# Nanobody substitutions against an HPt domain-containing protein

The target was an HPt domain-containing protein from Alphaproteobacteria, possibly a single domain of a longer chain. Its site was a mostly helical surface mixing hydrophobic, polar and charged side chains.

Target sequence: MAFEEYKAEISLLLSQISGDPGNAHEIQMRLHTLFGTMRAEGLPVPEDLKTLEAELEESFGPAAPKT

Starting nanobody (VHH): QVQLVESGGGLVQPGGSLRLSCAASGSISSILEMGWYRQAPGEQRESVASMSVFGEEIYADSVKGRFTISRDNAKNTVALQMNSLKPEDTAVYYCHALLLEGGRFVVYWGQGTQVTVSS

A model of the two together, with the target as the first chain:
């Protein structure tokens, strides 16, 4: 996927959160996966999204379901 | 905390134009997306246009080619240029902003501005 296509997909996911904040957790998982895919392809996560990336890694990494 | 201040609504004839403006103030460093929704009487609120933190624009099909969203990050203002207005564009238009606050997504809304398209 080209870098511009990733930016378009991220933007669509953000707008979906705005329209349905109650469904945000599923969309957060999709964003987390998308950032991981970008990194695996050697594409940089935009600087404007570094805080978001860090928050998603915290939510889905160290706080993952250890119950 | 973010406060959104809308302006620019009004009454216009079909085929006319209006420009809406929305300025965000407060703790605005975490805005991920800003945009516009609208709601006509008896209908559900619908997305009109939005712009993400890196400038990607998303439009409802019903407004593509007629409406243009723009953003001034230095002022944290979004504007909606509405051209070729139709009676079905009549609605209250709401500005919104999506933020990441303390690891949670939060949406802020303006108070709304009336747009009426009538001959």
């Amino acid at each position: 996927m080209a870098f511009e296509e990733y930016k378009a997909e991220i933007s669509l996911l953000l707008s979906q959160i705005s329209g349905d904040p109650g469904n945000a957790h599923e969309i957060q998982m999709r964003l987390h996966t998308l950032f991981g895919t970008m990194r695996a392809e050697g594409l940089p996560v935009p600087e404007d999204l570094k805080t978001l990336e860090a928050e998603l890694e915290e939510s889905f990494g160290p706080a993952a379901p250890k119950t | 905390q973010v406060q959104l201040v809308e302006s620019g609504g009004g009454l216009v004839q079909p085929g006319g134009s209006l420009r809406l403006s929305c300025a965000a103030s407060g703790s605005i460093s975490s805005i991920l997306e800003m945009g516009w929704y609208r709601q006509a009487p008896g209908e559900q609120r619908e997305s009109v246009a939005s712009m993400s933190v890196f400038g990607e624009e998303i439009y409802a099909d019903s407004v593509k080619g007629r409406f243009t969203i723009s953003r001034d990050n230095a002022k944290n203002t979004v504007a909606l240029q509405m051209n070729s207005l139709k009676p079905e564009d009549t609605a209250v238009y709401y500005c919104h902003a999506l933020l990441l606050e303390g690891g949670r997504f939060v949406v802020y809304w303006g108070q709304g501005t009336q747009v009426t398209v009538s001959s």

Numbering runs sequentially along each chain and follows no antibody scheme. All structures and effects below were computed, and none was confirmed by experiment. Each mutant was built on and compared with the reference, the best design up to that point. Substituted residues belong to the binder, and the partners they touch belong to the target.

## 1. Ser52 to Ala and Leu98 to Ile

In CDR2, Ser52 hydrogen-bonded to target Ser11, while Leu98 in CDR3 lay against Leu14 and Ile17. Given these substitutions, the mutant was expected to fall short of the reference in binding.

Ala52, lacking a hydroxyl, only grazed Ser11, and Ile98 kept Ile17 but lost Leu14. Binder Glu33 also moved its hydrogen bond from target Ser18 to Ser15. Any of these changes could have contributed.

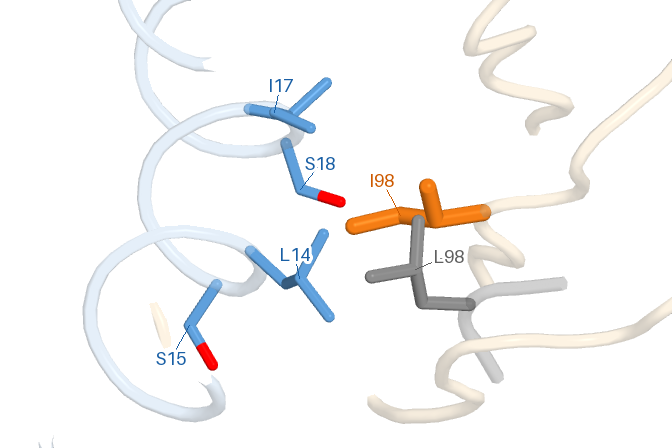
Leu98 to Ile, with the old side chain in gray, the new one in orange, and target Leu14, Ser15, Ile17 and Ser18 in blue. Here and below, any dashes link polar atoms that lie close in one sampled model; the description keeps to bonds found in a majority of the models.

## 2. Leu32 to Arg

Leu32 in CDR1 rested on target Leu14. The predicted affinity of this mutant was compromised.

Arg32 formed a salt bridge with Glu55 but gave up Leu14. The exposed charge pair apparently did not repay the lost hydrophobic contact.

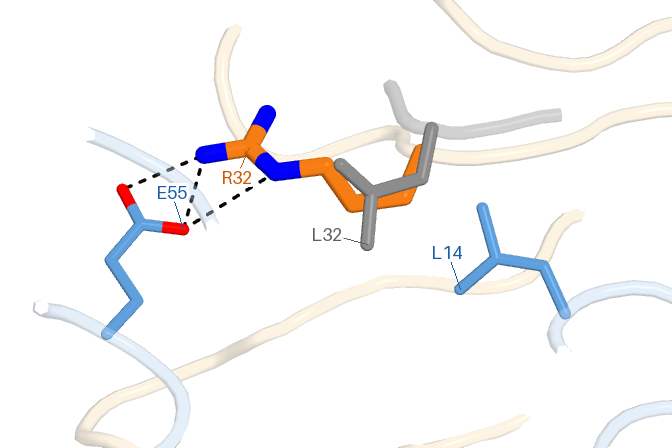
Leu32 to Arg, with target Leu14 and Glu55.

## 3. Gly103 to Arg and Val106 to Asn

Within CDR3, Gly103 brushed target Gln28, and Val106 had no stable partner. Placed in the reference, the pair shifted predicted binding favorably, and both were carried forward.

Arg103 made a salt bridge with Glu58 and a hydrogen bond to its backbone, while Asn106 stayed off the target. A positive charge plausibly suited this acidic stretch, although neither substitution was tested alone.

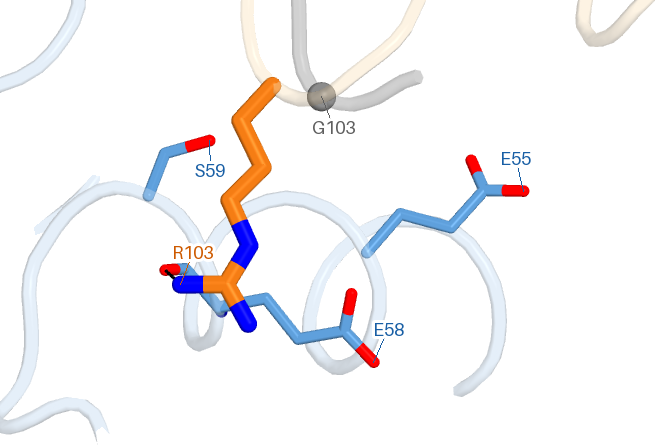
Gly103 to Arg, with target Glu55, Glu58 and Ser59.

## 4. Phe54 to Tyr and Leu98 to Ser

Phe54 in CDR2 sat among target Lys7, Ile10, Asp48, Leu49 and Leu52, and Leu98 covered Leu14 and Ile17. This mutant was expected to bind far less well than the reference.

No reliable pose emerged, so new contacts could not be assigned. Both substitutions brought hydroxyls to largely hydrophobic patches, a possible cause.

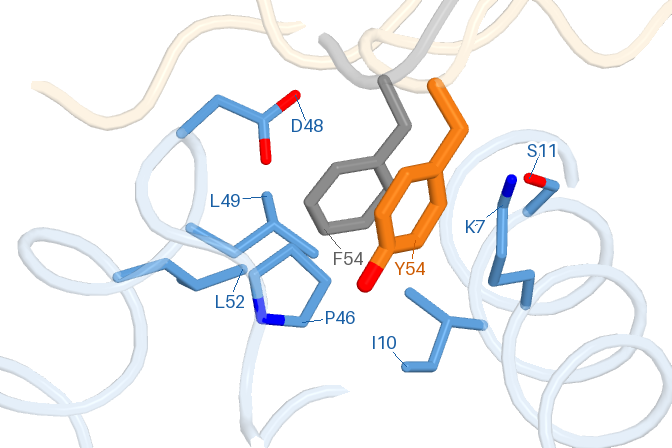
Phe54 to Tyr, with target residues including Lys7, Ile10, Leu49 and Leu52.

## 5. Ser30 to Thr and Gly55 to Met

Ser30 in CDR1 skimmed target Glu55, and Gly55 in CDR2 made no lasting contact. Predicted affinity was severely compromised.

The pose shifted, leaving Thr30 lightly against Asp48 and Met55 without a partner. Binder Phe54 gained target Pro46 but lost Asp48 and Leu52, and binder Leu100 left Glu55. Replacing glycine may have strained the loop, but its role was not isolated.

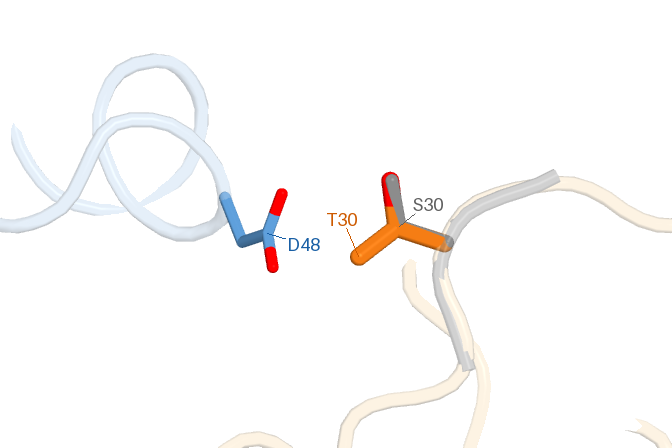
Ser30 to Thr near target Asp48, with the old binder laid onto the new pose.

## 6. Leu32 to Lys

Leu32 still rested on target Leu14. Lysine here moved modelled binding in a favorable direction, and the mutant became the reference.

Lys32 formed a salt bridge with Glu55 while lying against Leu14 and Leu52. Unlike arginine in an earlier background, it added the charge pair without surrendering hydrophobic contact, probably because its slimmer chain fitted along the leucines.

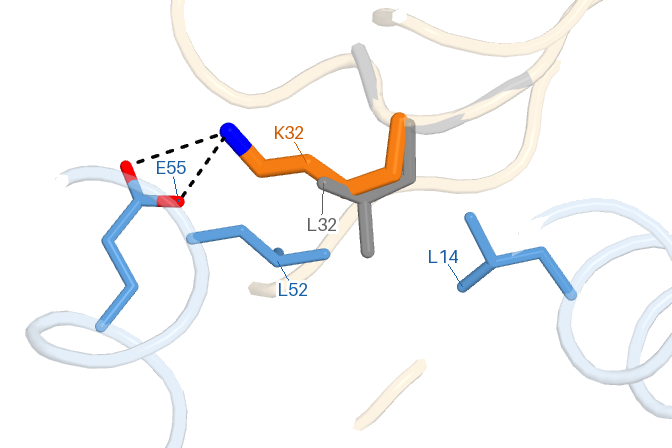
Leu32 to Lys, with target Leu14, Leu52 and Glu55.

## 7. Glu33 to Asp and Glu56 to Asp

Glu33 in CDR1 hydrogen-bonded to target Ser18, and Glu56 in CDR2 lay across Lys7, Ala8 and Ser11. With both acids shortened, the mutant was expected to fall far short of the reference.

Asp33 merely grazed Leu14, Ser15 and Ser18. Asp56 found hydrogen bonds to Ser11 and the Ala8 backbone, which apparently could not offset the losses.

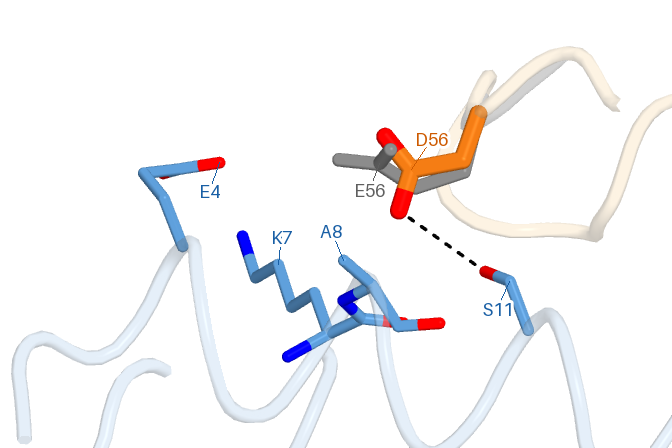
Glu56 to Asp, with target Glu4, Lys7, Ala8 and Ser11.

## 8. Glu56 to Tyr and Phe105 to Lys

Glu56 touched target Lys7, Ala8 and Ser11, while Phe105 in CDR3 spanned Leu14, Ile17, Gln28, Leu31 and Leu56. Computed affinity was greatly reduced.

Tyr56 lay on Ala8, Ser11 and Leu12, but Lys105 held no stable contact. Vacating the ring's hydrophobic patch seemed the likelier cause, though the two effects were not separated.

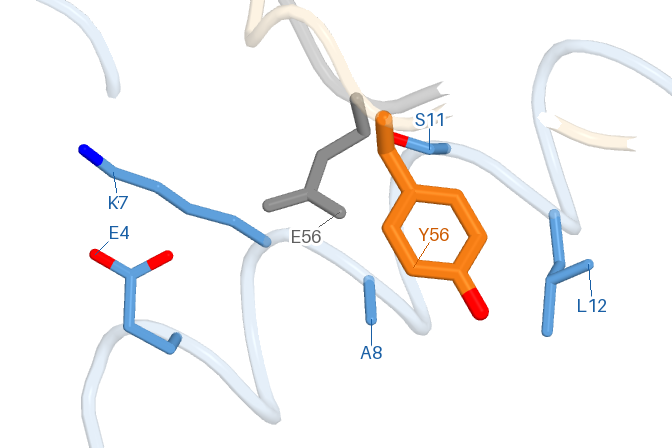
Glu56 to Tyr, with target Glu4, Lys7, Ala8, Ser11 and Leu12.

## 9. Glu33 to Asp

Glu33, the hydrogen-bond partner of target Ser18, was now shortened by itself. This shifted predicted binding very unfavorably.

Asp33 again made only glancing contacts with Leu14, Ser15 and Ser18. The charge was unchanged, so reach was probably what mattered. This substitution could by itself explain the outcome of mutant 7.

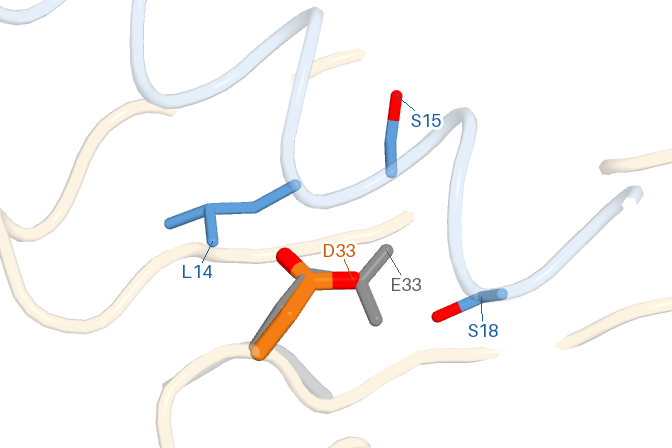
Glu33 to Asp, with target Leu14, Ser15 and Ser18.

## 10. Phe105 to Tyr

Phe105 contacted target Leu14, Ile17, Gln28, Leu31 and Leu56. Given tyrosine, the mutant was expected to trail the reference by a wide margin.

Tyr105 kept those partners except Leu31, and binder Leu100 lost target Leu56. In this pose the hydroxyl made no hydrogen bond to the target and may have disturbed the packing.

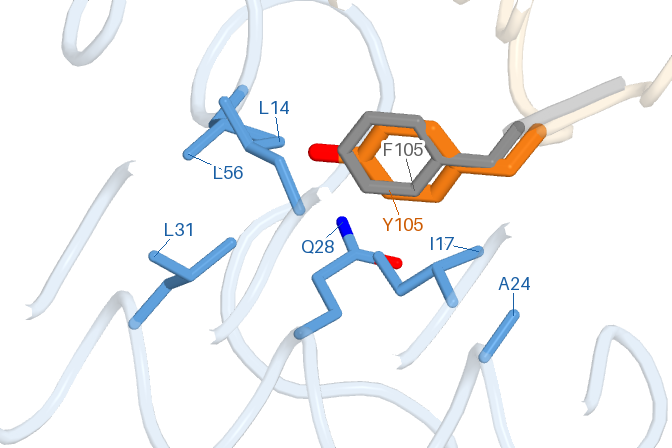
Phe105 to Tyr, with target residues including Ile17, Gln28, Leu31 and Leu56.

## 11. Gly102 to Glu

The backbone of Gly102 in CDR3 hydrogen-bonded to target Ser59. Predicted affinity was essentially unaltered, and the reference was retained.

Glu102 made no persistent contact, suggesting that the lost hydrogen bond had contributed little.

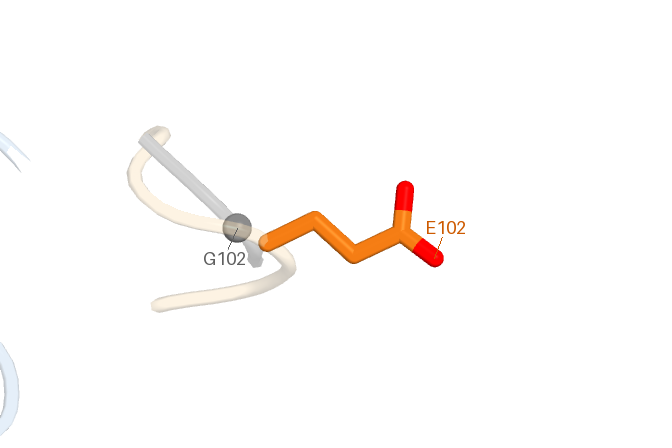
Gly102 to Glu, with no target residue close enough to be drawn.

## 12. Ser50 to Asp and Phe54 to Ala

Ser50 in CDR2 brushed target Ser15, and Phe54 filled the pocket formed by Lys7, Ile10, Asp48, Leu49 and Leu52. Together the substitutions shifted modelled binding sharply downward.

Asp50 gained a hydrogen bond to Ser15, but Ala54 no longer reached Asp48 or Leu52. Framework Tyr37 also lost its hydrogen bond to the backbone of target Gly19. An underfilled pocket was a plausible cause, though Asp50 may have contributed.

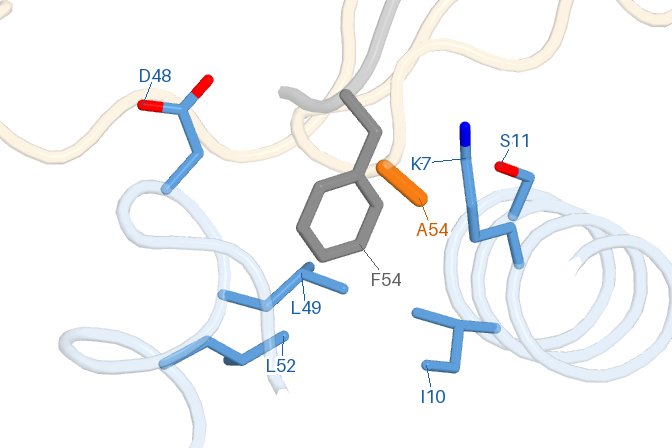
Phe54 to Ala, with target residues including Lys7, Ile10, Asp48, Leu49 and Leu52.

## 13. Glu33 to Ala and Phe54 to Leu

Glu33 bonded to target Ser18, and Phe54 occupied its pocket beside Ile10 and Leu52. The mutant was expected to bind much more weakly than the reference.

Ala33 lost contact with the target, while Leu54 kept the ring's partners except Leu52. Losing the Ser18 bond echoed mutant 9, so the cost of leucine itself remained uncertain.

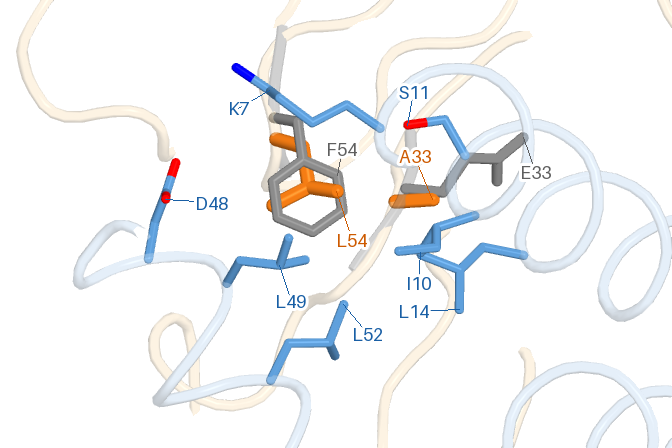
Phe54 to Leu and Glu33 to Ala, with target residues including Ile10, Leu14, Leu49 and Leu52.

## 14. Gly102 to Trp and Phe105 to Leu

Gly102 bonded through its backbone to target Ser59, and Phe105 covered the patch around Ile17 and Leu31. Predicted affinity was heavily compromised.

Trp102 found no lasting partner, and Leu105 retained only Gln28 and Leu56. Since position 102 had tolerated glutamate, the missing ring was the stronger suspect, although tryptophan's bulk could not be excluded.

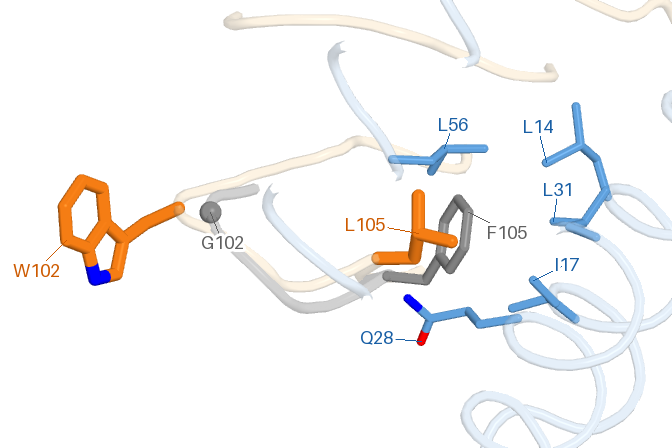
Phe105 to Leu and Gly102 to Trp, with target Leu14, Ile17, Gln28, Leu31 and Leu56.

## 15. Glu56 to Val and Phe105 to Tyr

Glu56 lay across target Lys7, Ala8 and Ser11, and Phe105 spanned Leu14, Ile17, Gln28, Leu31 and Leu56. In the reference, this pair shifted predicted binding favorably, and both were kept.

Val56 rested on Lys7 and Ser11. Tyr105 now hydrogen-bonded to Gln28 and touched Ile17 and Phe60, while binder Leu100 moved from target Leu56 onto Ser59 and Phe60.

Only Val56 distinguished this mutant from mutant 10, so it made the difference when tyrosine was present. Removing an acid near target Glu4 may have helped, but the contacts did not explain how a CDR2 substitution reseated CDR3.

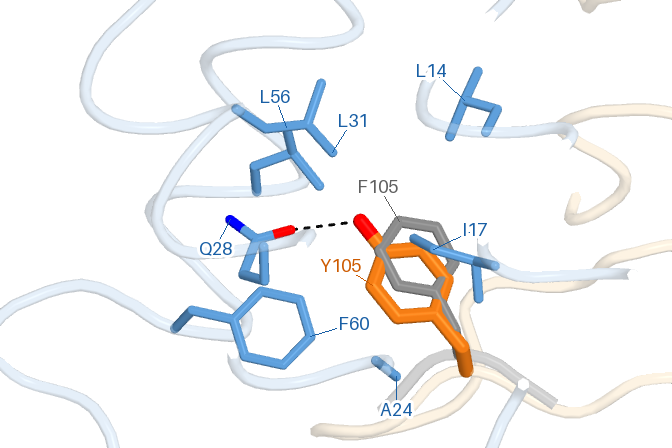
Phe105 to Tyr, with target residues including Ile17, Gln28, Leu56 and Phe60.

## 16. Tyr105 to Ile

Tyr105 hydrogen-bonded to target Gln28 and lay against Ile17 and Phe60. Given isoleucine, the mutant was expected to fall far below the reference in binding.

Ile105 touched only Ile17, and binder Leu100 slipped from target Phe60 back to Leu56. The smaller, branched side chain apparently replaced neither the ring's surface nor its hydrogen bond.

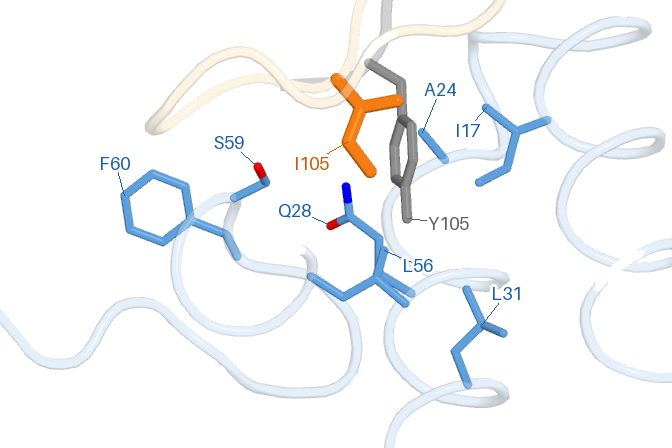
Tyr105 to Ile, with target residues including Ile17, Gln28 and Phe60.

## The final design and the target's preferences

Mutant 15 was the best overall, carrying Lys32, Val56, Arg103, Tyr105 and Asn106. It had a confidently modelled interface and was predicted to bind far better than the starting nanobody.

Final sequence: QVQLVESGGGLVQPGGSLRLSCAASGSISSIKEMGWYRQAPGEQRESVASMSVFGVEIYADSVKGRFTISRDNAKNTVALQMNSLKPEDTAVYYCHALLLEGRRYNVYWGQGTQVTVSS

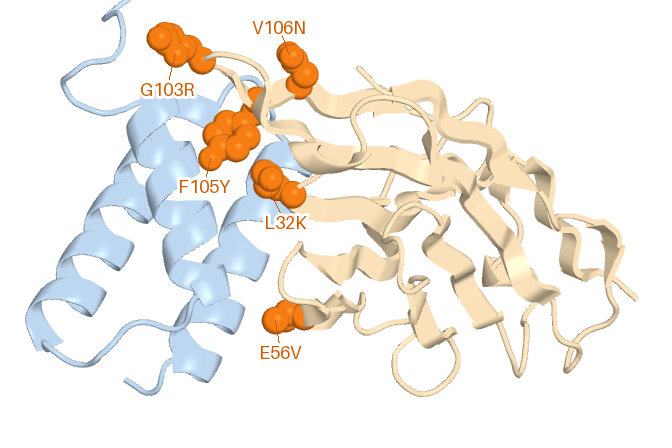
The final complex, with the target in pale blue, the binder in pale orange, and side chains that differ from the start as orange spheres.

The predictions favored two aromatic anchors on the binder. Phe54 filled the target pocket around Ile10, Leu49 and Leu52, and every replacement fared poorly, though always alongside another substitution. Position 105 favored a ring against target Ile17 and Gln28, with tyrosine preferred only in the company of Val56.

Around these anchors, the models favored Lys32 for pairing with target Glu55 while covering Leu14, and Glu33 for reaching Ser18. The binder also retained Leu98 on target Leu14 and Ile17, Leu100 on Phe60, and hydrogen bonds from Ser52 to Ser11 and from Tyr37 to Gly19. Arg103 arrived in a favorable pair, but in the final model it rested on target Ser59 without its earlier salt bridge.

The predictions argued against shortening Glu33, removing either ring, or buying a polar contact at the expense of hydrophobic packing.